# Antibody Fv edits against a bacterial DUF5659 domain-containing protein

Target sequence: MHTQPNKITFPTDNFQLACYLISEAIPLHSVDKANPRRVVFVFEESEQRKALTQKFLAYKALVEPHRFFSAQKDLKQLIYQNR

Starting antibody Fv: VH: EVQLVESGGGLIQPGGSLRLSCSASEFTLSSYAMTWVRQAPGKGLEWVSIIFPNGNTNYADSVKGRFSISRDDSRNTLYLQMNSLRAEDTAVYYCARDAESPSSGYFNYYMDIWGQGTMVTVSS VL: QSALTQPPSASGSPGQSVTISCTGTRSDIGNFNYVSWYQQHPGKAPKLIISENSKRPSGVPARFSGSKSGNRASLTVSGLQTEDEADYYCSSFLFPLFITVFGTGTKVTVL

The two are predicted to dock like this:
């Protein structure tokens, strides 16, 4: 219902990056499970999403450990539930 | 006491701009997620925007692209910049402090402290 | 914008109980969502009365209780008092979208 056809998004199949982005409150619009061996996480595009991804790829990301573990648990649950 | 005080409301013509302020007392504003909620006369509560401690923001679809939430940590003050105002933006605007649930992690928010509100009227 | 469904009104006599429902889709009220409840007297700001489905903040009378089951949340006011006459809103934070939705509101009248 809230999907906008012309919204700019950032897809990634990198689970650890997806957990990091969730832990930093980047909106996740959908999880594409069309290929069950390669789940794709579709985030809202923003300058903050870009900056966080650069930190992650440069091994410069800092996380609060409880938030990261919570993101991991919740994202796994999203992958394995029907909705 | 822990307190939020909004200001900056008023009467503005459609297409105009207005900046709301929310001053926080006795807590560090940047340690919490902060939210704007509005209420049109005689209507219910409508979530408008949030800013998280890390500075990331999100908006209701109805205001995205027109409103901008921000904060000034040195002044312990939250802002809502409202551009391209429309008649349907007429409302009392409340700022609120979001608390997180420690037992459910950091992805559940509720508004534990509210300001008194400031009235914005958009009319010709 | 989506809203959670509440009855528009509810009423009771002093000392009786009133229960307000708050209904959403599974994605609005589900496994990842905690419900909060806010009380608003006329002309006043909302006040938090229930967080995390059933937790009562310090200073909120024990006659207020909340619960959640399935995609439905409930607020119960037992031992109704005249000062409980107000509007009541439920709210849910929607993970993983990181947005908040409010219920449509319920006006409670004390008879």
């Amino acid at each position: 219902m809230h999907t906008q056809p012309n919204k700019i998004t950032f897809p990634t199949d990198n689970f650890q990056l997806a957990c990091y982005l969730i832990s930093e409150a980047i909106p996740l619009h959908s999880v594409d499970k069309a290929n069950p061996r390669r789940v794709v996480f579709v985030f809202e595009e923003s300058e903050q999403r870009k900056a966080l991804t650069q930190k992650f790829l440069a091994y410069k990301a800092l996380v609060e450990p409880h938030r990261f573990f919570s993101a991991q648990k919740d994202l796994k649950q999203l992958i394995y539930q029907n909705r | 006491e822990v307190q939020l005080v909004e200001s900056g409301g008023g009467l503005i013509q459609p297409g105009g701009s207005l900046r709301l302020s929310c001053s926080a007392s006795e807590f560090t504003l940047s340690s919490y997620a902060m939210t704007w909620v509005r209420q049109a006369p005689g209507k219910g509560l409508e979530w408008v925007s949030i800013i998280f401690p890390n500075g990331n923001t999100n908006y209701a679809d109805s205001v995205k692209g027109r409103f901008s939430i921000s904060r000034d940590d040195s002044r312990n003050t939250l802002y809502l910049q409202m551009n391209s105002l429309r008649a349907e933006d007429t409302a009392v605007y409340y700022c609120a402090r979001d608390a997180e649930s420690p037992s459910s992690g950091y992805f559940n928010y509720y508004m534990d402290i509210w300001g008194q509100g400031t009235m914005v009227t958009v009319s010709s | 914008q989506s809203a959670l469904t509440q009855p528009p009104s509810a009423s009771g006599s002093p000392g009786q109980s009133v229960t307000i429902s708050c209904t959403g889709t599974r994605s609005d009220i589900g496994n990842f969502n905690y419900v909060s409840w806010y009380q608003q007297h006329p002309g006043k700001a909302p006040k938090l009365i229930i967080s995390e489905n059933s937790k009562r903040p310090s200073g909120v009378p024990a006659r207020f209780s909340g619960s959640k089951s399935g995609n439905r949340a409930s607020l119960t006011v037992s031992g109704l008092q005249t000062e409980d006459e107000a509007d009541y809103y439920c709210s849910s934070f929607l993970f993983p979208l990181f947005i908040t939705v409010f219920g449509t509101g319920t006006k409670v009248t004390v008879l």

The site on this DUF5659 domain-containing protein combined a helix end and loop, I22 to L28, with a helical face running from R67 to L78. In the starting model, light-chain CDR-L1 and CDR-L3 covered hydrophobic target residues such as I22 and L78. Heavy-chain CDR-H2 met target E24, A25 and Q48, while CDR-H3 lay against target R67, S70 and A71.

All structures and binding effects here are computed estimates that only experiments could confirm. Residues are numbered sequentially along each chain, not by an antibody scheme. Each variant was compared with the parent sequence, meaning the best design up to that point.

## 1. Light-chain P96L

Light-chain P96L, in CDR-L3, was computed to be unfavorable. The proline had packed against target L28 and L78 and made a backbone hydrogen bond with L28. Leucine kept that bond and the L78 contact, and traded packing on L28 for target I22, D74 and L75.

The pose shifted, however. Some contacts formed around target S70 and A71, but heavy-chain D61 lost its salt bridge with target K7, and heavy-chain Y106 stopped packing on target H66 and R67. The larger residue may have fitted only at the expense of other parts of the interface.

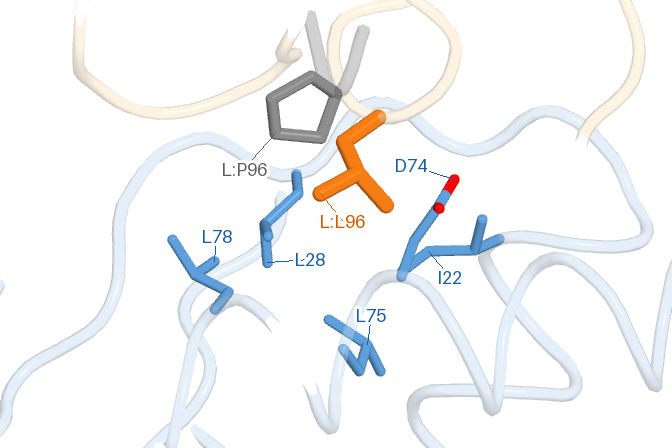
Light-chain P96L beside target I22, L28, D74, L75 and L78, with the old side chain in gray, the new one in orange and target residues in blue. Dashes in these pictures mark polar contacts in a single prediction; the text goes by what most predictions agree on, which may be fewer bonds.

## 2. Heavy-chain N56Q

For heavy-chain N56Q, in CDR-H2, the computed effect was neutral. Asparagine had hydrogen-bonded to the backbone of target A25 and rested on target Q48. Glutamine, one methylene longer, packed on target A25 and I26 instead. The new packing probably offset what was lost, and the parent sequence stayed as it was.

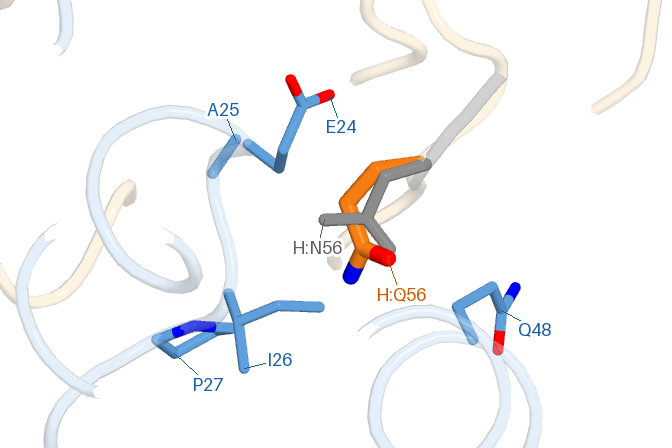
Heavy-chain N56Q with target E24, A25, I26, P27 and Q48.

## 3. Light-chain F32H

The CDR-L1 edit light-chain F32H was computed to be strongly unfavorable. Phenylalanine had lain across target D74, Q77 and L78. Histidine stayed against the first two and gained a hydrogen bond to Q77, but no longer reached L78. Heavy-chain Y106 also lost its packing on target H66 and R67. A smaller, polar ring was apparently a poor substitute for nonpolar cover over the leucine.

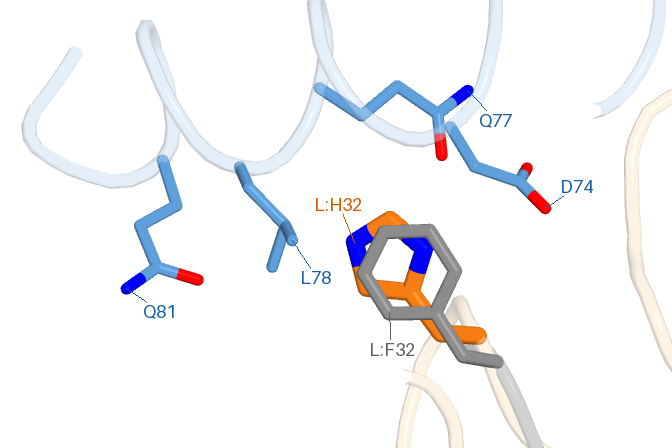
Light-chain F32H with target D74, Q77, L78 and Q81.

## 4. Light-chain F98I

Light-chain F98I, in CDR-L3, came out as strongly unfavorable in the computation. The phenylalanine had sat on a hydrophobic patch formed by target I22, A25 and I26. With isoleucine, the complex could not be modelled reliably, so its contacts are unknown. Hydrophobicity alone seemed insufficient here, perhaps because a short, branched side chain cannot span the patch as a flat ring does.

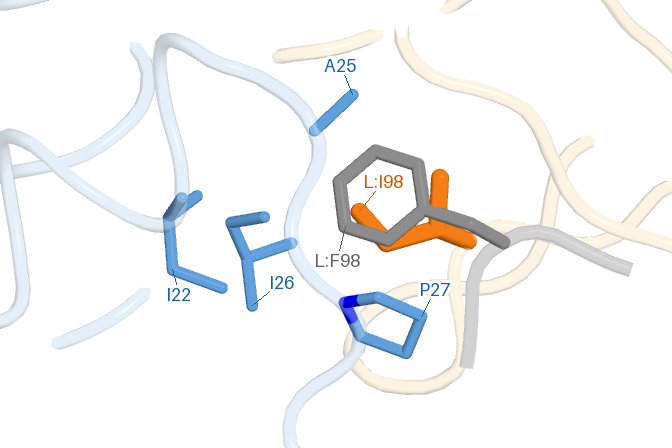
Light-chain F98I with target I22, A25, I26 and P27.

## 5. Heavy-chain Y106P

Heavy-chain Y106P, in CDR-H3, was computed to be favorable and entered the parent sequence. Tyrosine had packed on target H66 and R67, with a backbone hydrogen bond to R67. Proline gave up that bond and the H66 contact, settling against target R67 and S70. These contacts do not readily explain the gain. Proline restricts the backbone, so it may have steadied the loop in a suitable shape.

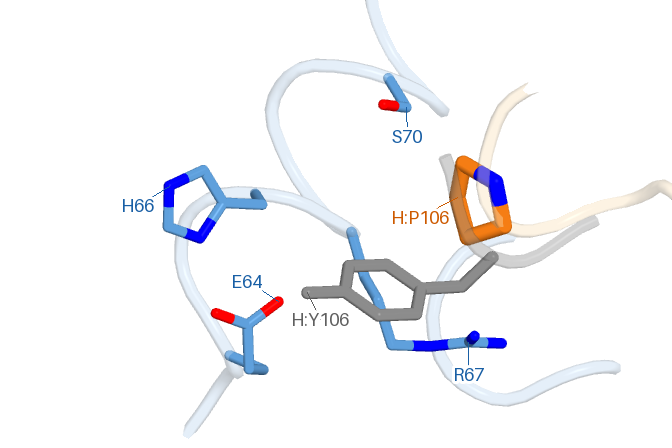
Heavy-chain Y106P with target E64, H66, R67 and S70.

## 6. Heavy-chain T57K

The computed effect of heavy-chain T57K, in CDR-H2, was negligible. Threonine had made a hydrogen bond to target Q48, whereas lysine only grazed that residue. The bond seemed to contribute little, as can happen where water competes for polar groups. Threonine was retained.

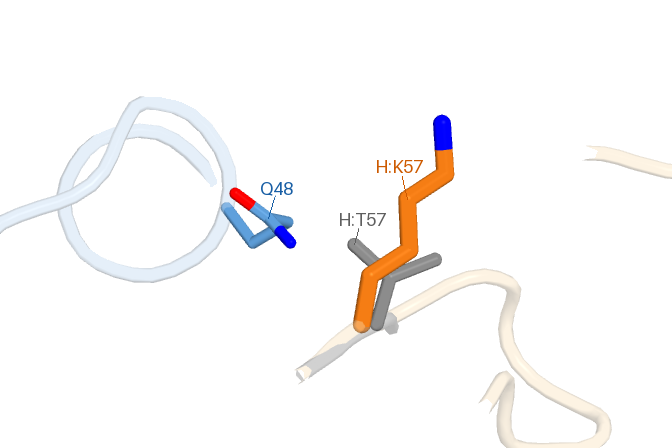
Heavy-chain T57K with target Q48.

## 7. Light-chain P96L

Light-chain P96L, now made alongside heavy-chain P106, was computed to be strongly unfavorable. In the parent sequence, light-chain P96 still packed on target L28 and L78 and shared a backbone hydrogen bond with L28. The leucine variant gave no trustworthy pose. As with the earlier shift, this suggested that CDR-L3 did not easily absorb the replacement of this proline on its own.

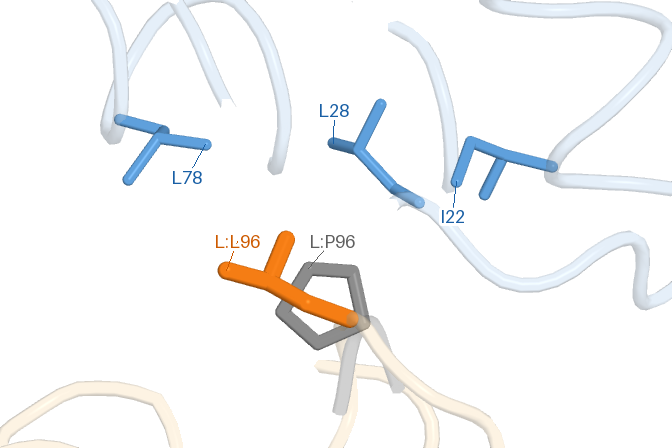
Light-chain P96L with target I22, L28 and L78.

## 8. Light-chain F98A

A strongly unfavorable effect was computed for light-chain F98A. Alanine removed the ring that had covered target I22, A25 and I26, and the antibody could not be placed with confidence. A methyl group would leave much of that patch uncovered. Together with the isoleucine result, this pointed to the phenylalanine as an anchor.

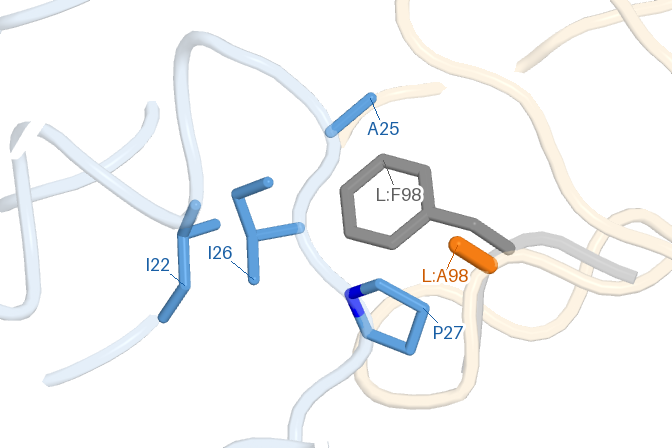
Light-chain F98A with target I22, A25, I26 and P27.

## 9. Light-chain F32Y

Light-chain F32Y was computed to be unfavorable. In this parent sequence, phenylalanine packed on target Q77 and L78. Tyrosine kept both contacts and extended to target Q81, so lost packing does not account for the result. Its hydroxyl gained no hydrogen bond with the target and may have been costly to take out of water. Both replacements tried here were more polar than phenylalanine.

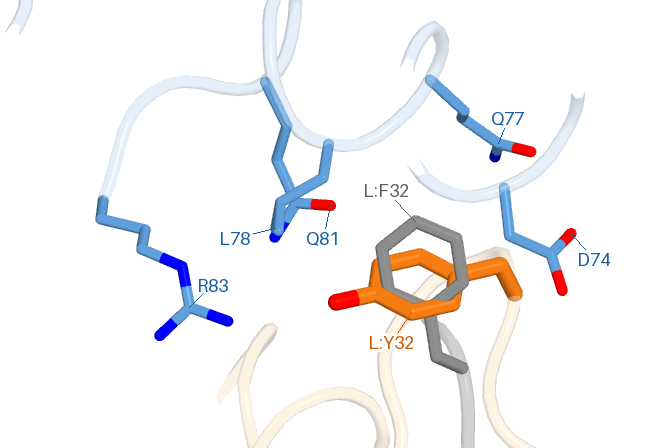
Light-chain F32Y with target D74, Q77, L78, Q81 and R83.

## 10. Heavy-chain F107R

Heavy-chain F107R, in CDR-H3, was computed to be favorable and was carried forward. Phenylalanine had packed on target I22, S23, S70 and A71. Arginine instead hydrogen-bonded to the backbone of target I22 and S23 and lay against target R67, despite their like charges. Heavy-chain P106 lost its contacts with target R67 and S70, while heavy-chain T57 gained a backbone hydrogen bond to target Q48.

Target I22 and S23 sit near the end of a helix, where backbone carbonyls often lack partners. Donating hydrogen bonds to them plausibly outweighed the repulsion and the lost packing.

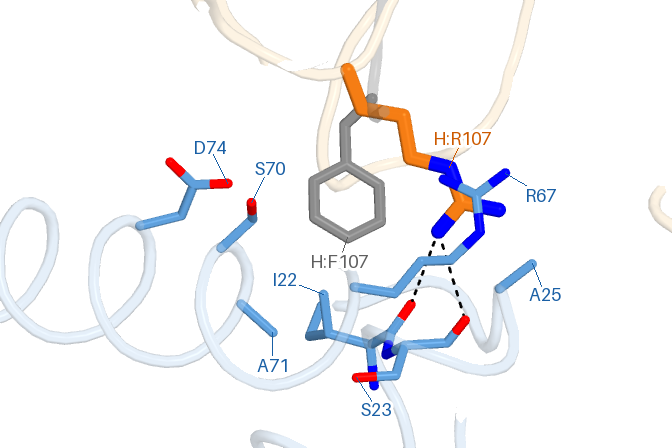
Heavy-chain F107R with target I22, S23, A25, R67, S70, A71 and D74.

## 11. Heavy-chain T57K

With heavy-chain R107 in place, heavy-chain T57K was again computed to be neutral. Threonine now engaged target Q48 through both its backbone and its side chain, and lysine preserved only the backbone bond. The side-chain bond once more appeared dispensable. The parent sequence was unchanged.

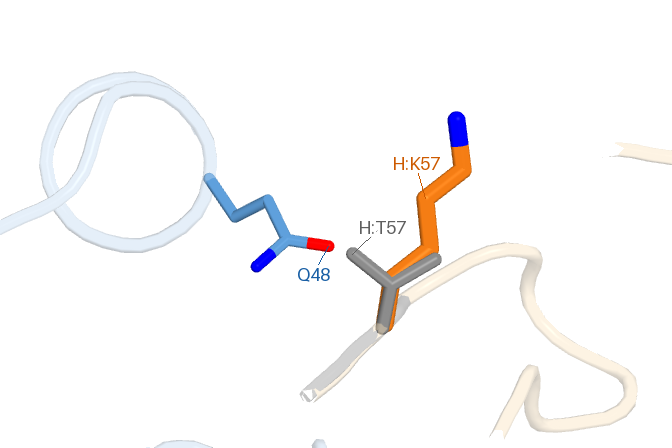
Heavy-chain T57K with target Q48.

## 12. Light-chain P96F

Light-chain P96F was computed to be strongly unfavorable. Phenylalanine retained the proline's packing on target L28 and L78 and the backbone bond with L28, and added target I22 and D74. Light-chain L97 also reached target H29, while heavy-chain T57 lost its side-chain bond to target Q48.

The contacts leave so large a drop unexplained, since losing that bond had mattered little before. The ring may have been hard to accommodate among the neighboring residues of this parent sequence.

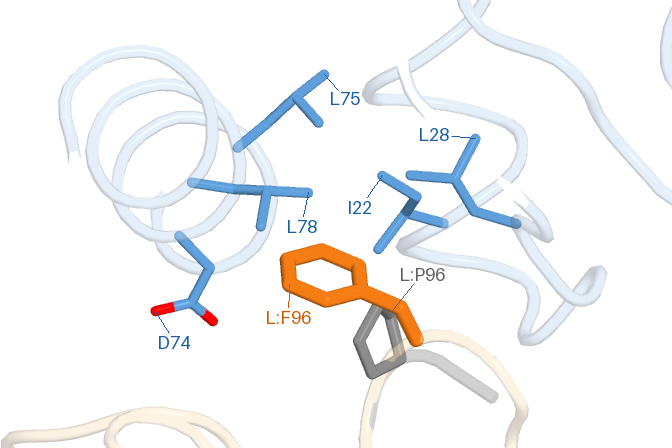
Light-chain P96F with target I22, L28, D74, L75 and L78.

## 13. Heavy-chain N58E and light-chain F95V/F98H

Together, heavy-chain N58E and light-chain F95V/F98H were computed to be strongly unfavorable. Heavy-chain N58, in CDR-H2, had only brushed target P27 and E44. In CDR-L3, light-chain F95 had packed on target I22 and D74, and light-chain F98 on target I22, A25 and I26.

No dependable pose emerged, and no single edit can be blamed. Glutamate could have been repelled by target E44, valine removed a ring from the hydrophobic patch, and histidine put a polar ring where other replacements had already fared badly.

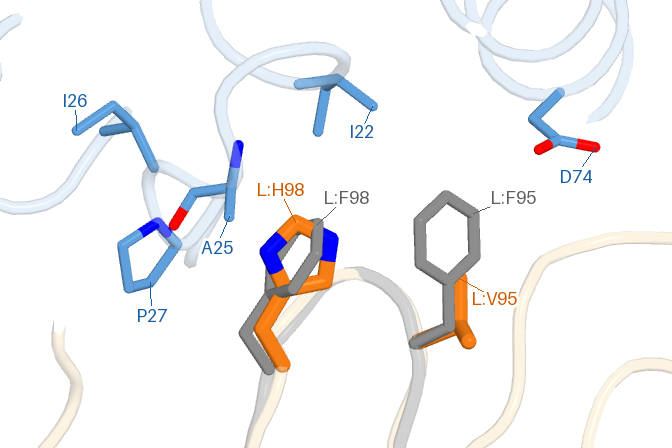
Light-chain F95V/F98H, with the variant laid onto the earlier design's pose, beside target I22, A25, I26, P27 and D74.

## 14. Heavy-chain N56I and light-chain F95Y/P96F

The combination of heavy-chain N56I and light-chain F95Y/P96F was computed to be favorable and became the parent sequence. Heavy-chain N56 had been bonded to the backbone of target E24 and packed on target Q48. Isoleucine dropped the bond, kept Q48 and added target A25 and I26. Light-chain Y95 preserved the phenylalanine's packing on target I22 and D74 and gained a hydrogen bond to D74. Light-chain F96 kept the proline's contacts with target L28 and L78, including the backbone bond, and also reached I22 and D74.

Light-chain F96 had made those same contacts when introduced alone, with the opposite outcome. The accompanying edits may have helped it fit or simply outweighed its cost, so the credit belongs to the set.

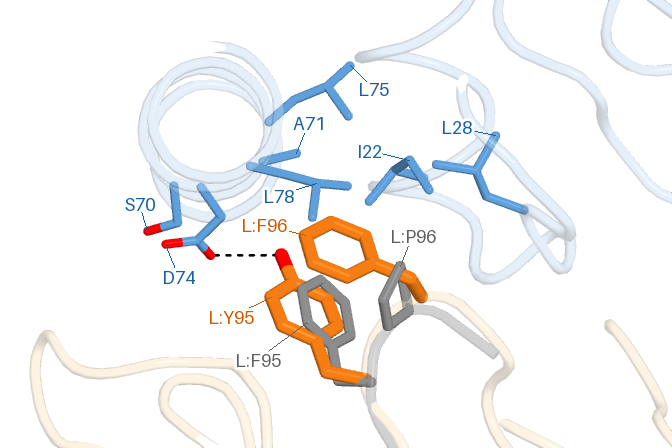
Light-chain F95Y/P96F with target I22, L28, S70, A71, D74, L75 and L78.

## 15. Heavy-chain N58R

Heavy-chain N58R was computed to be unfavorable. Where asparagine had made only glancing contact, arginine packed on target P27 and formed a salt bridge with target E44. Light-chain F98 also gained contact with P27. However, heavy-chain I56 lost target I26, and heavy-chain T57 lost both hydrogen bonds to target Q48. The long side chain probably disturbed the seating of CDR-H2 by more than the salt bridge could repay.

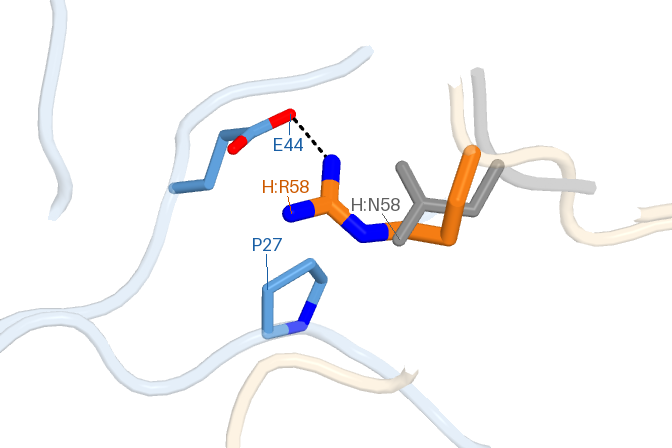
Heavy-chain N58R with target P27 and E44.

## The resulting design

The best design was variant 14, carrying heavy-chain N56I/Y106P/F107R and light-chain F95Y/P96F. It was computed to be far more favorable than the starting antibody, and its interface was predicted with confidence.

Final antibody Fv: VH: EVQLVESGGGLIQPGGSLRLSCSASEFTLSSYAMTWVRQAPGKGLEWVSIIFPNGITNYADSVKGRFSISRDDSRNTLYLQMNSLRAEDTAVYYCARDAESPSSGPRNYYMDIWGQGTMVTVSS VL: QSALTQPPSASGSPGQSVTISCTGTRSDIGNFNYVSWYQQHPGKAPKLIISENSKRPSGVPARFSGSKSGNRASLTVSGLQTEDEADYYCSSFLYFLFITVFGTGTKVTVL

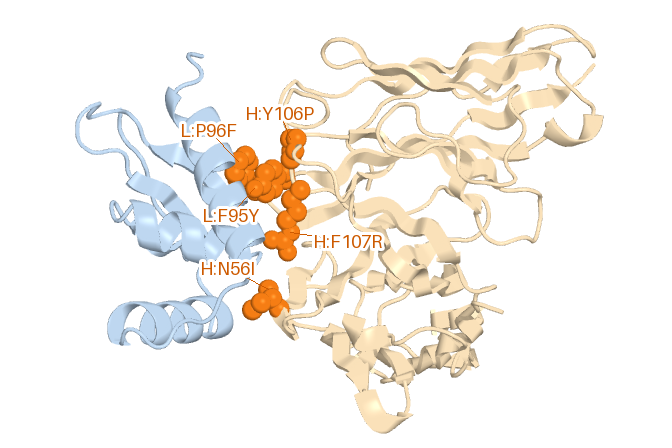
The whole final complex, with the target in pale blue, the antibody in pale orange and side chains that differ from the start as orange spheres.

## What this target wants from a binder

The predictions favored aromatic cover over the target's hydrophobic residues. Phenylalanine was preferred at light-chain 98, over target I22, A25 and I26, and at light-chain 32, over target L78. Light-chain Y95 and F96, around target I22, L28 and D74, were favored only as tested together with heavy-chain I56, which packed on target A25 and I26.

In CDR-H3, the predictions favored proline at heavy-chain 106 and arginine at heavy-chain 107, the latter bonding to the target backbone at S23. The final model also held salt bridges from heavy-chain E100 to target R67 and from heavy-chain K64 to target E44, along with hydrogen bonds from heavy-chain N54 to target E24, though none of these positions was varied. Heavy-chain 57 accepted threonine or lysine.

The predictions argued against smaller side chains at light-chain 98, more polar rings at light-chain 32, and leucine or phenylalanine as lone edits at light-chain 96. They also disfavored arginine at heavy-chain 58, where a new salt bridge came at the cost of neighboring contacts.